Substitutions in a minibinder directed at an Amycolatopsis nuclear transport factor 2 family protein

The target was a nuclear transport factor 2 family protein from Amycolatopsis.

Target sequence: MSAESARWAIQDLIMTYAARIDAGDLAGVGELFREGTLHSGGGRSGREAVENWFRDILIIHPDGTPRTRHVTTNVRIAPGEDTASAHSYFTVFQAAEDFPLQPIAAGHYDDRFVRRGGEWLFAERTPVLQLTGDLTRHLRMDVVRAAGAGR

Starting binder sequence: MDLYQYLKSFENIEEVIEFAKELVEELKNNKKLQNFYDMFKSMYDFFKGFKEKEKDKDGYKKYLGYFPPF

This is the structural model for those sequences.
């Protein structure tokens, strides 16, 4: 596979992650990590673990989505033959009832990819949260409060 | 206050480690919150190891964003 073809496939993976989360398709997010690990709050490896992690941490609103837009920018991709890496910024916007459209989080992703059976997949994704707005309509704070952590 | 802001409010790495340790102990027998136990266990292990290896006592702060779910 050419380096140009790998770059487009990898960019599709990066965009697909954001699109699936914003659609509430958490099983589809897990599918992206069937051969990999999401390093969000520690490592979650494989389809089911990643899906279940998101179901535990995200507020899903009545329309079946988190009501977010994950906007990925400043994407830099370094393709290899059967592995690749990327670095990108994320900005998450959200709108909900009595919650006007606003940015709620920003940070970056450190990514590694593998090619398996002619298909590119996430090997690792490490989200690093750097800037926050109001996360109360996006993350389940009562679970953190029940554990004595959330304030 | 979300987890990230709460972690940033601590004055030193020892407070971060103690917070994570307390949550690991509180959650270790809670099957319903296993994903959160795993998160705090990862946090405890990371910062404990960081404290033992790192000479810059404020260097841990750049890693606080690794642990809140995102």
């Amino acid at each position: 596979m050419s380096a140009e073809s790998a770059r487009w496939a990898i960019q599709d993976l990066i965009m697909t992650y954001a699109a699936r989360i914003d659609a509430g398709d958490l099983a589809g997010v897990g599918e992206l990590f069937r051969e990999g690990t999401l390093h969000s709050g520690g490592g979650r490896s494989g389809r089911e673990a990643v899906e279940n992690w998101f179901r535990d941490i995200l507020i899903i609103h009545p329309d079946g989505t988190p009501r977010t837009r994950h906007v990925t920018t400043n994407v830099r991709i370094a393709p290899g033959e059967d592995t690749a890496s990327a670095h990108s910024y994320f900005t998450v916007f959200q709108a909900a009832e009595d919650f006007p459209l606003q940015p709620i989080a920003a940070g970056h992703y450190d990514d590694r990819f593998v090619r398996r059976g002619g298909e590119w997949l996430f090997a690792e994704r490490t989200p690093v949260l750097q800037l926050t707005g109001d996360l109360t309509r996006h993350l389940r704070m009562d679970v953190v409060r029940a554990a004595g952590a959330g304030r | 206050m979300d987890l990230y802001q709460y972690l940033k409010s601590f004055e030193n790495i020892e407070e971060v480690i103690e917070f994570a340790k307390e949550l690991v102990e509180e959650l270790k027998n809670n099957k319903k919150l296993q994903n959160f136990y795993d998160m705090f266990k990862s946090m405890y292990d990371f910062f404990k190891g960081f404290k033992e290896k790192e000479k810059d006592k404020d260097g841990y702060k750049k890693y606080l964003g690794y642990f809140p779910p995102f």

All structures and all effects on binding were computed, not measured.

(1) With D2Q/F70D in place, the binder was predicted to fall far short of the starting design, which served as the initial reference. Binder Asp2 had rested on target Leu135, while the terminal Phe70 had sat among target Phe90, Val92, Ala105, Leu129, Leu135, His138 and Leu139. The mutant could not be placed reliably. A carboxylate in that largely hydrophobic pocket was the likelier cause, although neither substitution was tested alone.

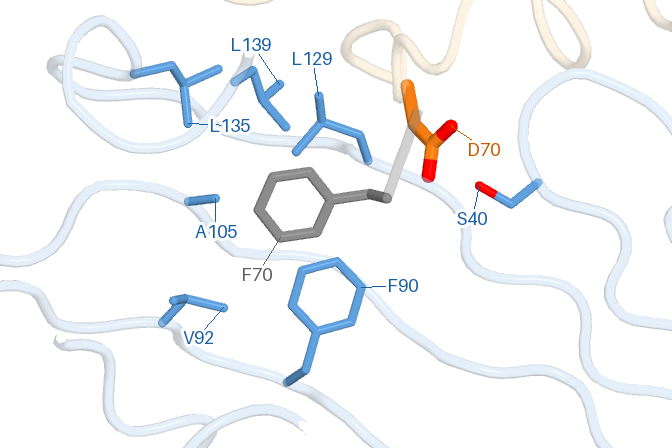
F70D overlaid on the reference pose near target Phe90, Val92, Leu129 and Leu139, with the old side chain gray, the new one orange and target residues blue. Each close-up shows one of several predicted models, with close polar atoms joined by dashes; the text goes by what most predictions agree on, which may be fewer bonds.

(2) When L3A/Y66M was applied, predicted binding weakened. In binder helix 4, Tyr66 had lain against Thr126 and Val128 of a target strand, which methionine only grazed, suggesting that a flat ring suited this surface better. Ala3 in helix 1 met target Met141 more fully than leucine had, but binder Tyr4 and Gln5 lost their hydrogen bonds to target Gln130 and Thr132, with Tyr4 bonding to the Leu129 backbone instead.

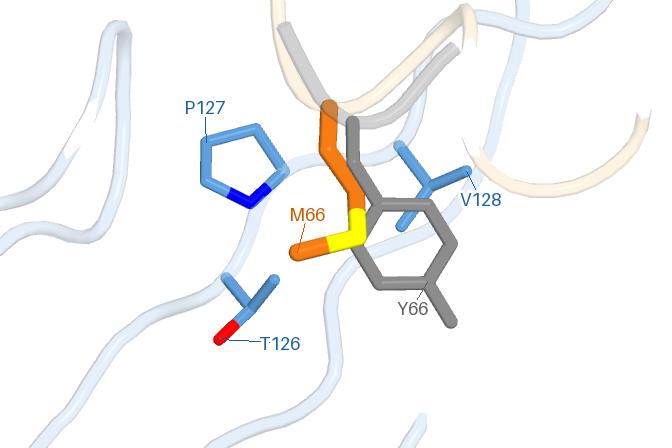
Y66M beside target Thr126, Pro127 and Val128.

(3) Next came L27D/F36L. It was predicted to hurt binding severely, and no dependable complex emerged. Phe36 in binder helix 3 had bridged target Ile57 and Val143, a gap that leucine may have filled poorly. Binder Leu27 had made no consistent target contact, but a charge there could have disturbed the packing of helix 2.

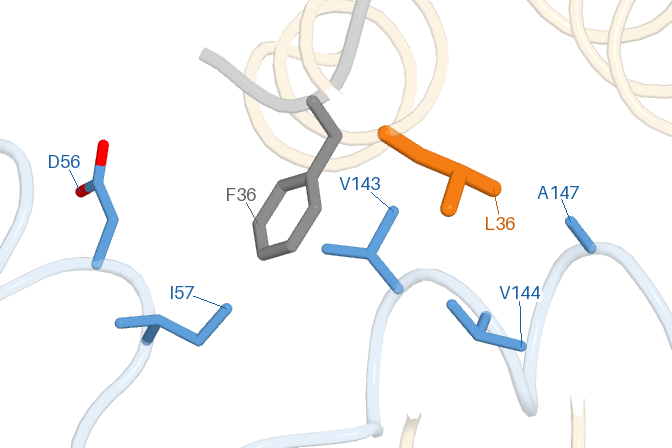
F36L among target Asp56, Ile57, Val143, Val144 and Ala147.

(4) Y4E/M39Y on the binder sent predicted binding far below the reference and left the binding mode uncertain. Tyr4 in helix 1 had covered target Leu129, Gln130 and Thr132, and Met39 in helix 3 had fitted against target Gly41 and Trp53. Either exchanging a ring for a charge or replacing a flexible side chain with a bulky one could have been responsible.

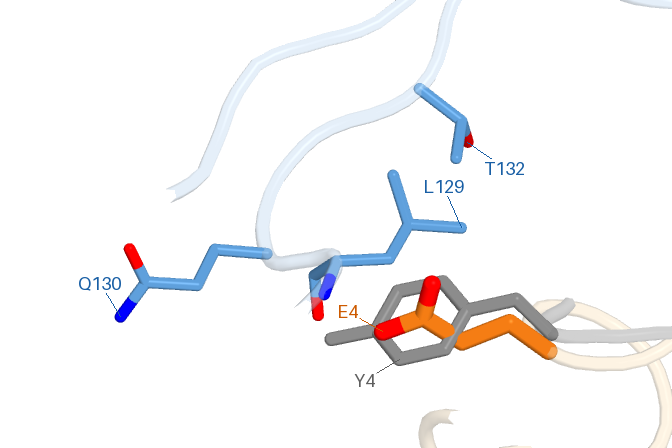
Y4E overlaid on the reference pose beside target Leu129, Gln130 and Thr132.

(5) With D2Q/N35Y, the modelled hold on the target loosened greatly, and no trustworthy arrangement was found. Asn35 in binder helix 3 had touched target Trp53 and hydrogen-bonded to Asp56, with its backbone bonded to Arg44. Tyrosine may have been too large for this partly polar site, though the change at binder Asp2 could also have contributed.

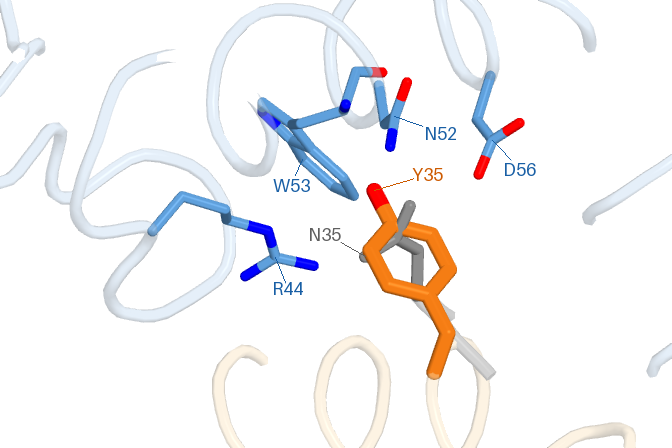
N35Y overlaid on the reference pose among target Arg44, Asn52, Trp53 and Asp56.

(6) The binder was changed by Y6K/M39Y. A large predicted impairment followed, without a well-defined complex. Tyr6 in helix 1 had leaned on target Arg151, where lysine would bring two positive charges together. Tyrosine at binder position 39 had now appeared in two poor mutants, consistent with crowding near target Gly41 and Trp53 but not proof of it.

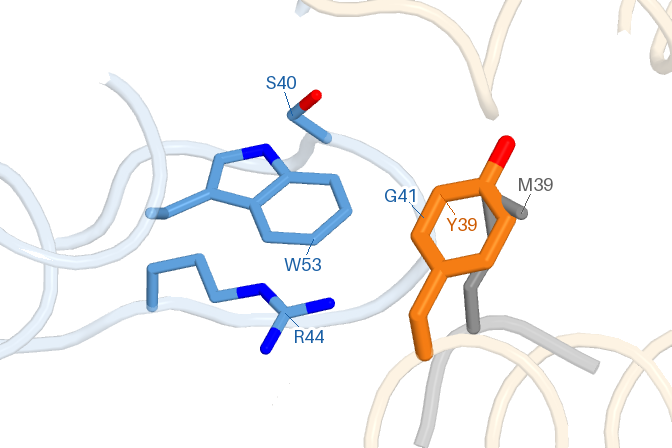
M39Y beside target Ser40, Gly41, Arg44 and Trp53.

(7) With N35F/F36Y in place, the binder was predicted to underperform the reference by a wide margin, and its position was unresolved. Phenylalanine at binder position 35 had no side-chain donor for target Asp56, while tyrosine at 36 added a hydroxyl near the nonpolar target Ile57 and Val143. Both were plausible mismatches in polarity and size.

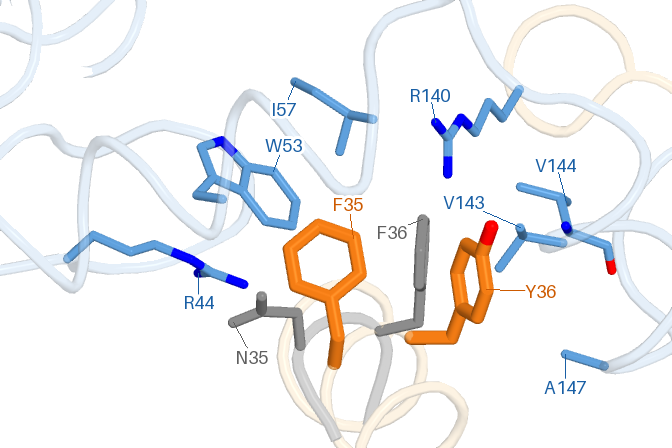
N35F/F36Y overlaid on the reference pose near target Arg44, Trp53, Ile57 and Val143.

(8) When E26P/G65L was applied, computed binding weakened sharply, with no reliable placement. Gly65 in binder helix 4 had formed a main-chain hydrogen bond with target Leu129, a close approach that a leucine side chain might obstruct. Binder Glu26 had lacked a stable target contact, but proline, having no amide hydrogen, could have distorted helix 2.

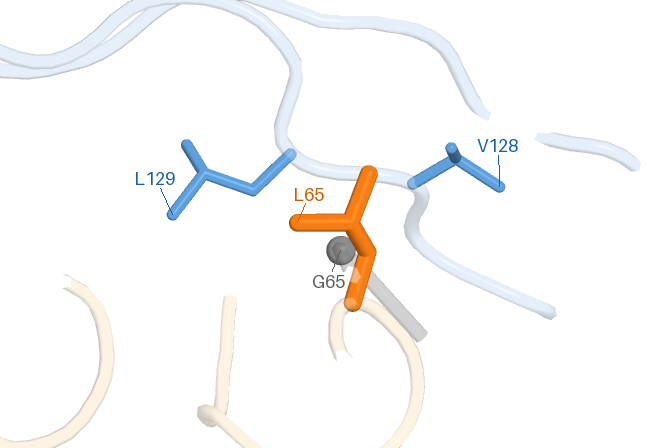
G65L beside target Val128 and Leu129.

(9) The next mutant carried Y4E/E26F. It was predicted to harm binding greatly and gave no credible complex. This second setback involving Glu4 strengthened the inference that the surface around target Leu129 preferred an aromatic ring to a carboxylate. The effect of phenylalanine at binder position 26 could not be separated from it.

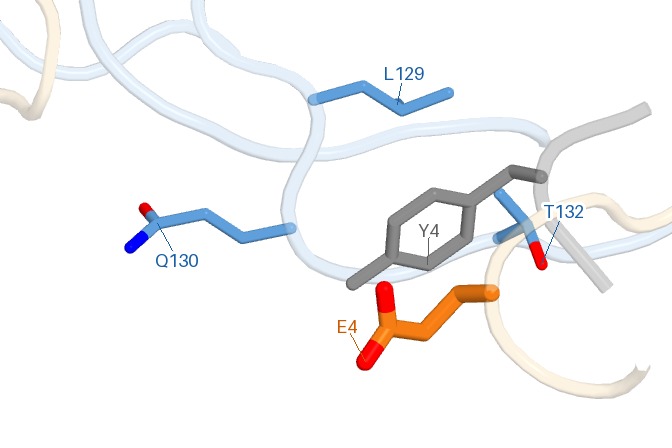
Y4E superimposed on the reference pose, with target Leu129, Gln130 and Thr132.

(10) M39L/F67L on the binder brought predicted binding far down against the reference, again without a settled pose. Both substitutions preserved hydrophobicity, and Phe67 in the binder's terminal loop had only brushed target Gly41, so the contacts did not explain so large a loss. Branched leucine may have fitted target Trp53 less well than methionine, or Phe67 may have supported the binder's own fold.

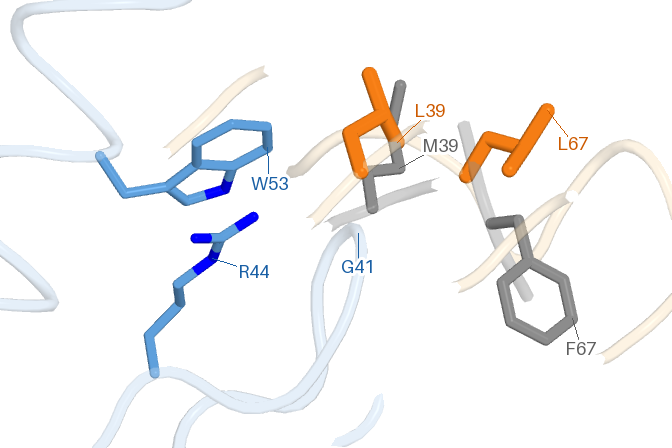
M39L/F67L near target Gly41, Arg44 and Trp53.

(11) With Y6K/Y66E, the predicted hold loosened drastically, and the mutant could not be positioned with confidence. Two binder rings gave way to charges, one beside target Arg151 and the other over target Thr126 and Val128. Together with the methionine mutant, this suggested a preference for an aromatic residue at binder position 66, although neither mutant isolated it.

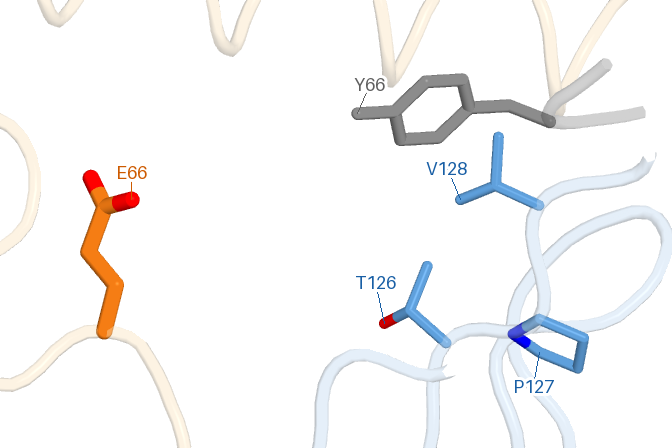
Y66E overlaid on the reference pose beside target Thr126, Pro127 and Val128.

(12) The binder was changed by L33M/P68F. Predicted binding was enhanced, and this mutant became the reference. In the loop before helix 3, Met33 kept leucine's contact with target Val143. Whereas binder Pro68 had touched target Leu129, Phe68 lay against Leu139 and took over from binder Phe70 a backbone hydrogen bond to target Ser40. Binder Asp2 gained contacts with target Leu135 and Thr136, despite nearing the like-charged Asp134, and binder Tyr4 let go of target Gln130. Better hydrophobic filling by the tail was a plausible, unisolated explanation.

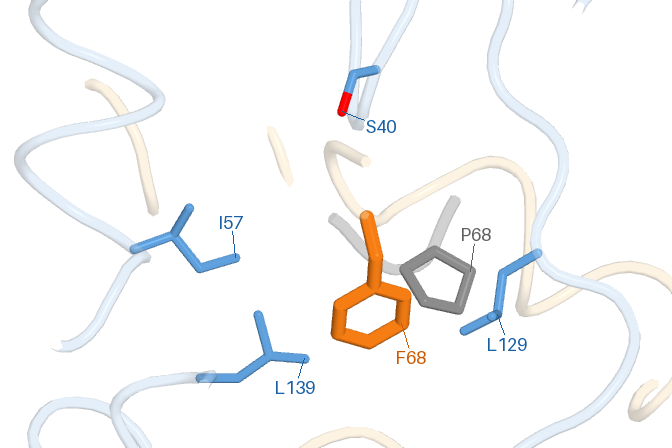
P68F among target Ser40, Ile57, Leu129 and Leu139.

(13) With Y6D/F67A in place, the binder appeared in the model to perform far worse than the new reference. Binder Tyr6 had by now been contacting target Met141, Val144 and Arg151, whereas aspartate found no lasting partner. Ala67 exchanged packing against target Gly41 for a main-chain hydrogen bond, and binder Asp2 lost its recent gains. Added contacts at binder Phe36, Phe68 and Pro69 apparently could not offset the removal of two rings.

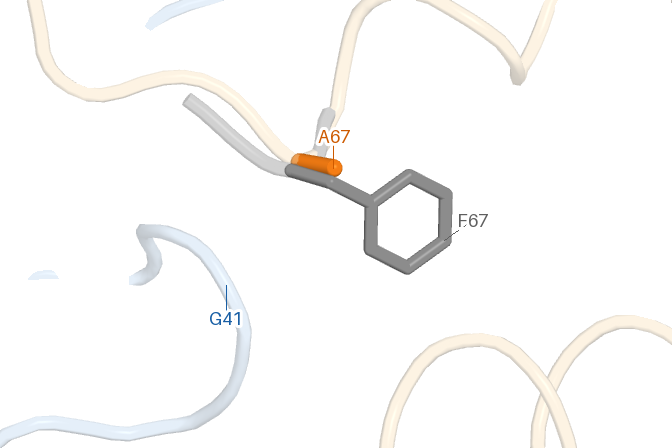
F67A beside target Gly41.

(14) When M33Y/N35S was applied, predicted binding strengthened, and both substitutions were carried forward. Binder Tyr33 reached target Ala146 as well as Val143. Ser35 gave up asparagine's side-chain hydrogen bonds to target Arg44 and Asn52 but retained the bond to Asp56, the contact with Trp53 and its backbone bond to Arg44. Unlike the rings tried there earlier, a small polar residue thus seemed sufficient. Binder Ser42 also bonded to target Gly41 and Phe68 reached target Ile57, while a few other contacts lapsed, so the gain had no single demonstrable source.

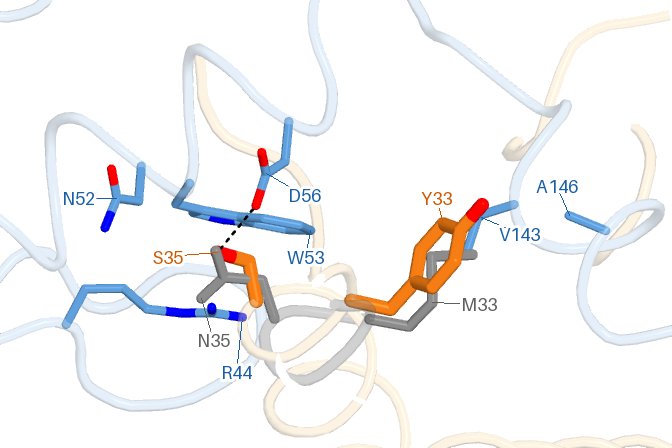
M33Y/N35S with target Arg44, Asn52, Trp53, Asp56, Val143 and Ala146.

(15) Next came S9D/P69V. It was predicted to hurt binding and was not retained. Binder Val69 kept proline's contacts with target Trp53, Phe54 and Ile57 and added Leu58, so local packing did not account for the decline. Proline's rigidity may have shaped the tail, and binder Ser42 lost its hydrogen bonds to the backbone of target Gly41 and Gly42. In helix 1, Asp9 lacked serine's glancing contact with target Arg151.

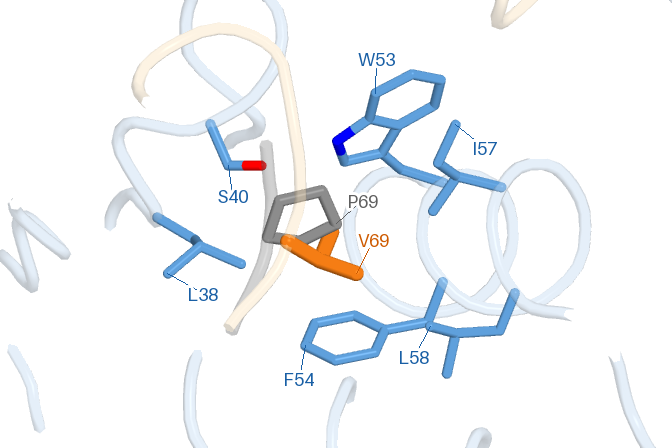
P69V among target Leu38, Ser40, Trp53, Phe54, Ile57 and Leu58.

(16) Q5S/E26K on the binder raised predicted binding above the reference, which this mutant replaced. Glu26 in helix 2 had scarcely reached target Ala147, whereas lysine lay against it and hydrogen-bonded to the Gly148 backbone. An amine plausibly suited the exposed carbonyls at the end of that target helix better than a carboxylate. Binder Phe19 gained contact with target Gly150, while Asp2 lost its bond to target Leu135 and withdrew from Asp134 and Thr136. Binder Ser5 made no persistent contact, but an indirect contribution remained possible.

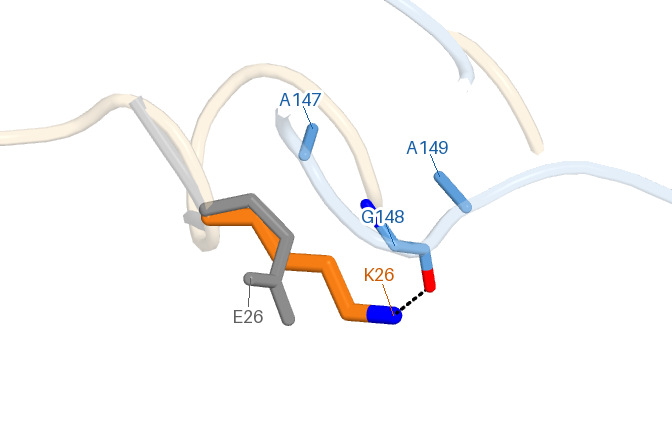
E26K beside target Ala147, Gly148 and Ala149.

(17) With K26S/D38R, the computed hold on the target loosened, and the reference stood. Binder Ser26 still touched target Ala147 and bonded to its backbone, but the bond to Gly148 disappeared, as did the contact of binder Phe19 with target Gly150. Arg38 in helix 3 bonded to the backbone of target Gly43 but pressed against the like-charged Arg44. Shorter reach, repulsion or both may have outweighed the new contacts.

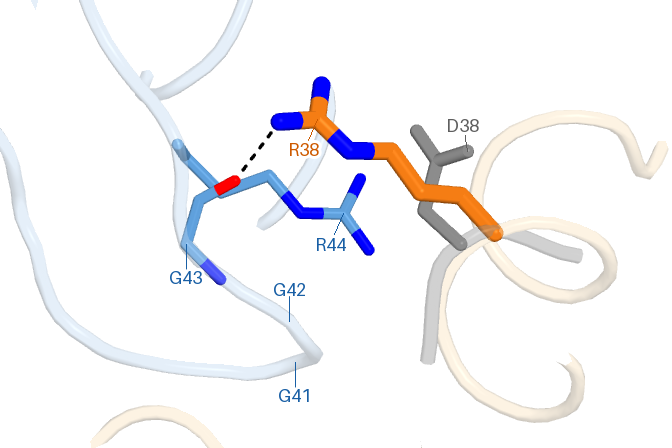
D38R beside target Gly41, Gly42, Gly43 and Arg44.

The best design was mutant 16, which differed from the start by Q5S/E26K/L33Y/N35S/P68F. It was predicted to bind far better than the starting design, and its interface was modelled with confidence.

Final binder sequence: MDLYSYLKSFENIEEVIEFAKELVEKLKNNKKYQSFYDMFKSMYDFFKGFKEKEKDKDGYKKYLGYFFPF

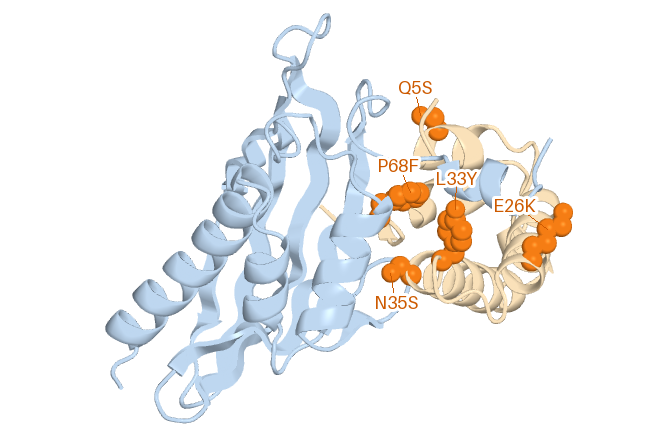
The whole final complex, with the target pale blue, the binder pale orange and the side chains that differ from the start shown as orange spheres.

Because substitutions always came in pairs, the preferences of individual positions remained inferences. The predictions favored a hydrophobic binder tail, with Phe70 in the pocket lined by target Phe90, Ala105, Leu129 and Leu139, Pro69 against target Trp53 and Phe54, Phe68 between target Ile57 and Leu139, and Phe67 over target Gly41. Along the target strand from Thr126 to Thr132, they favored rings at binder positions 4 and 66 and glycine at 65 for a close backbone approach.

Around target Trp53, Asp56 and Ile57, the preferred binder residues were a small hydrogen-bonding side chain at 35, phenylalanine at 36 and methionine at 39. The target's C-terminal segment was best served by tyrosines at binder positions 6 and 33 and by a long hydrogen-bond donor, lysine, at 26. The predictions argued against charges in place of the rings at binder positions 4, 6, 66 and 70, bulk at 35 or 65, smaller residues at 67, valine at 69, proline within helix 2, and a positive charge facing target Arg44. Even conservative exchanges at binder positions 36 and 39 accompanied large predicted losses, suggesting that shape mattered there as well as hydrophobicity.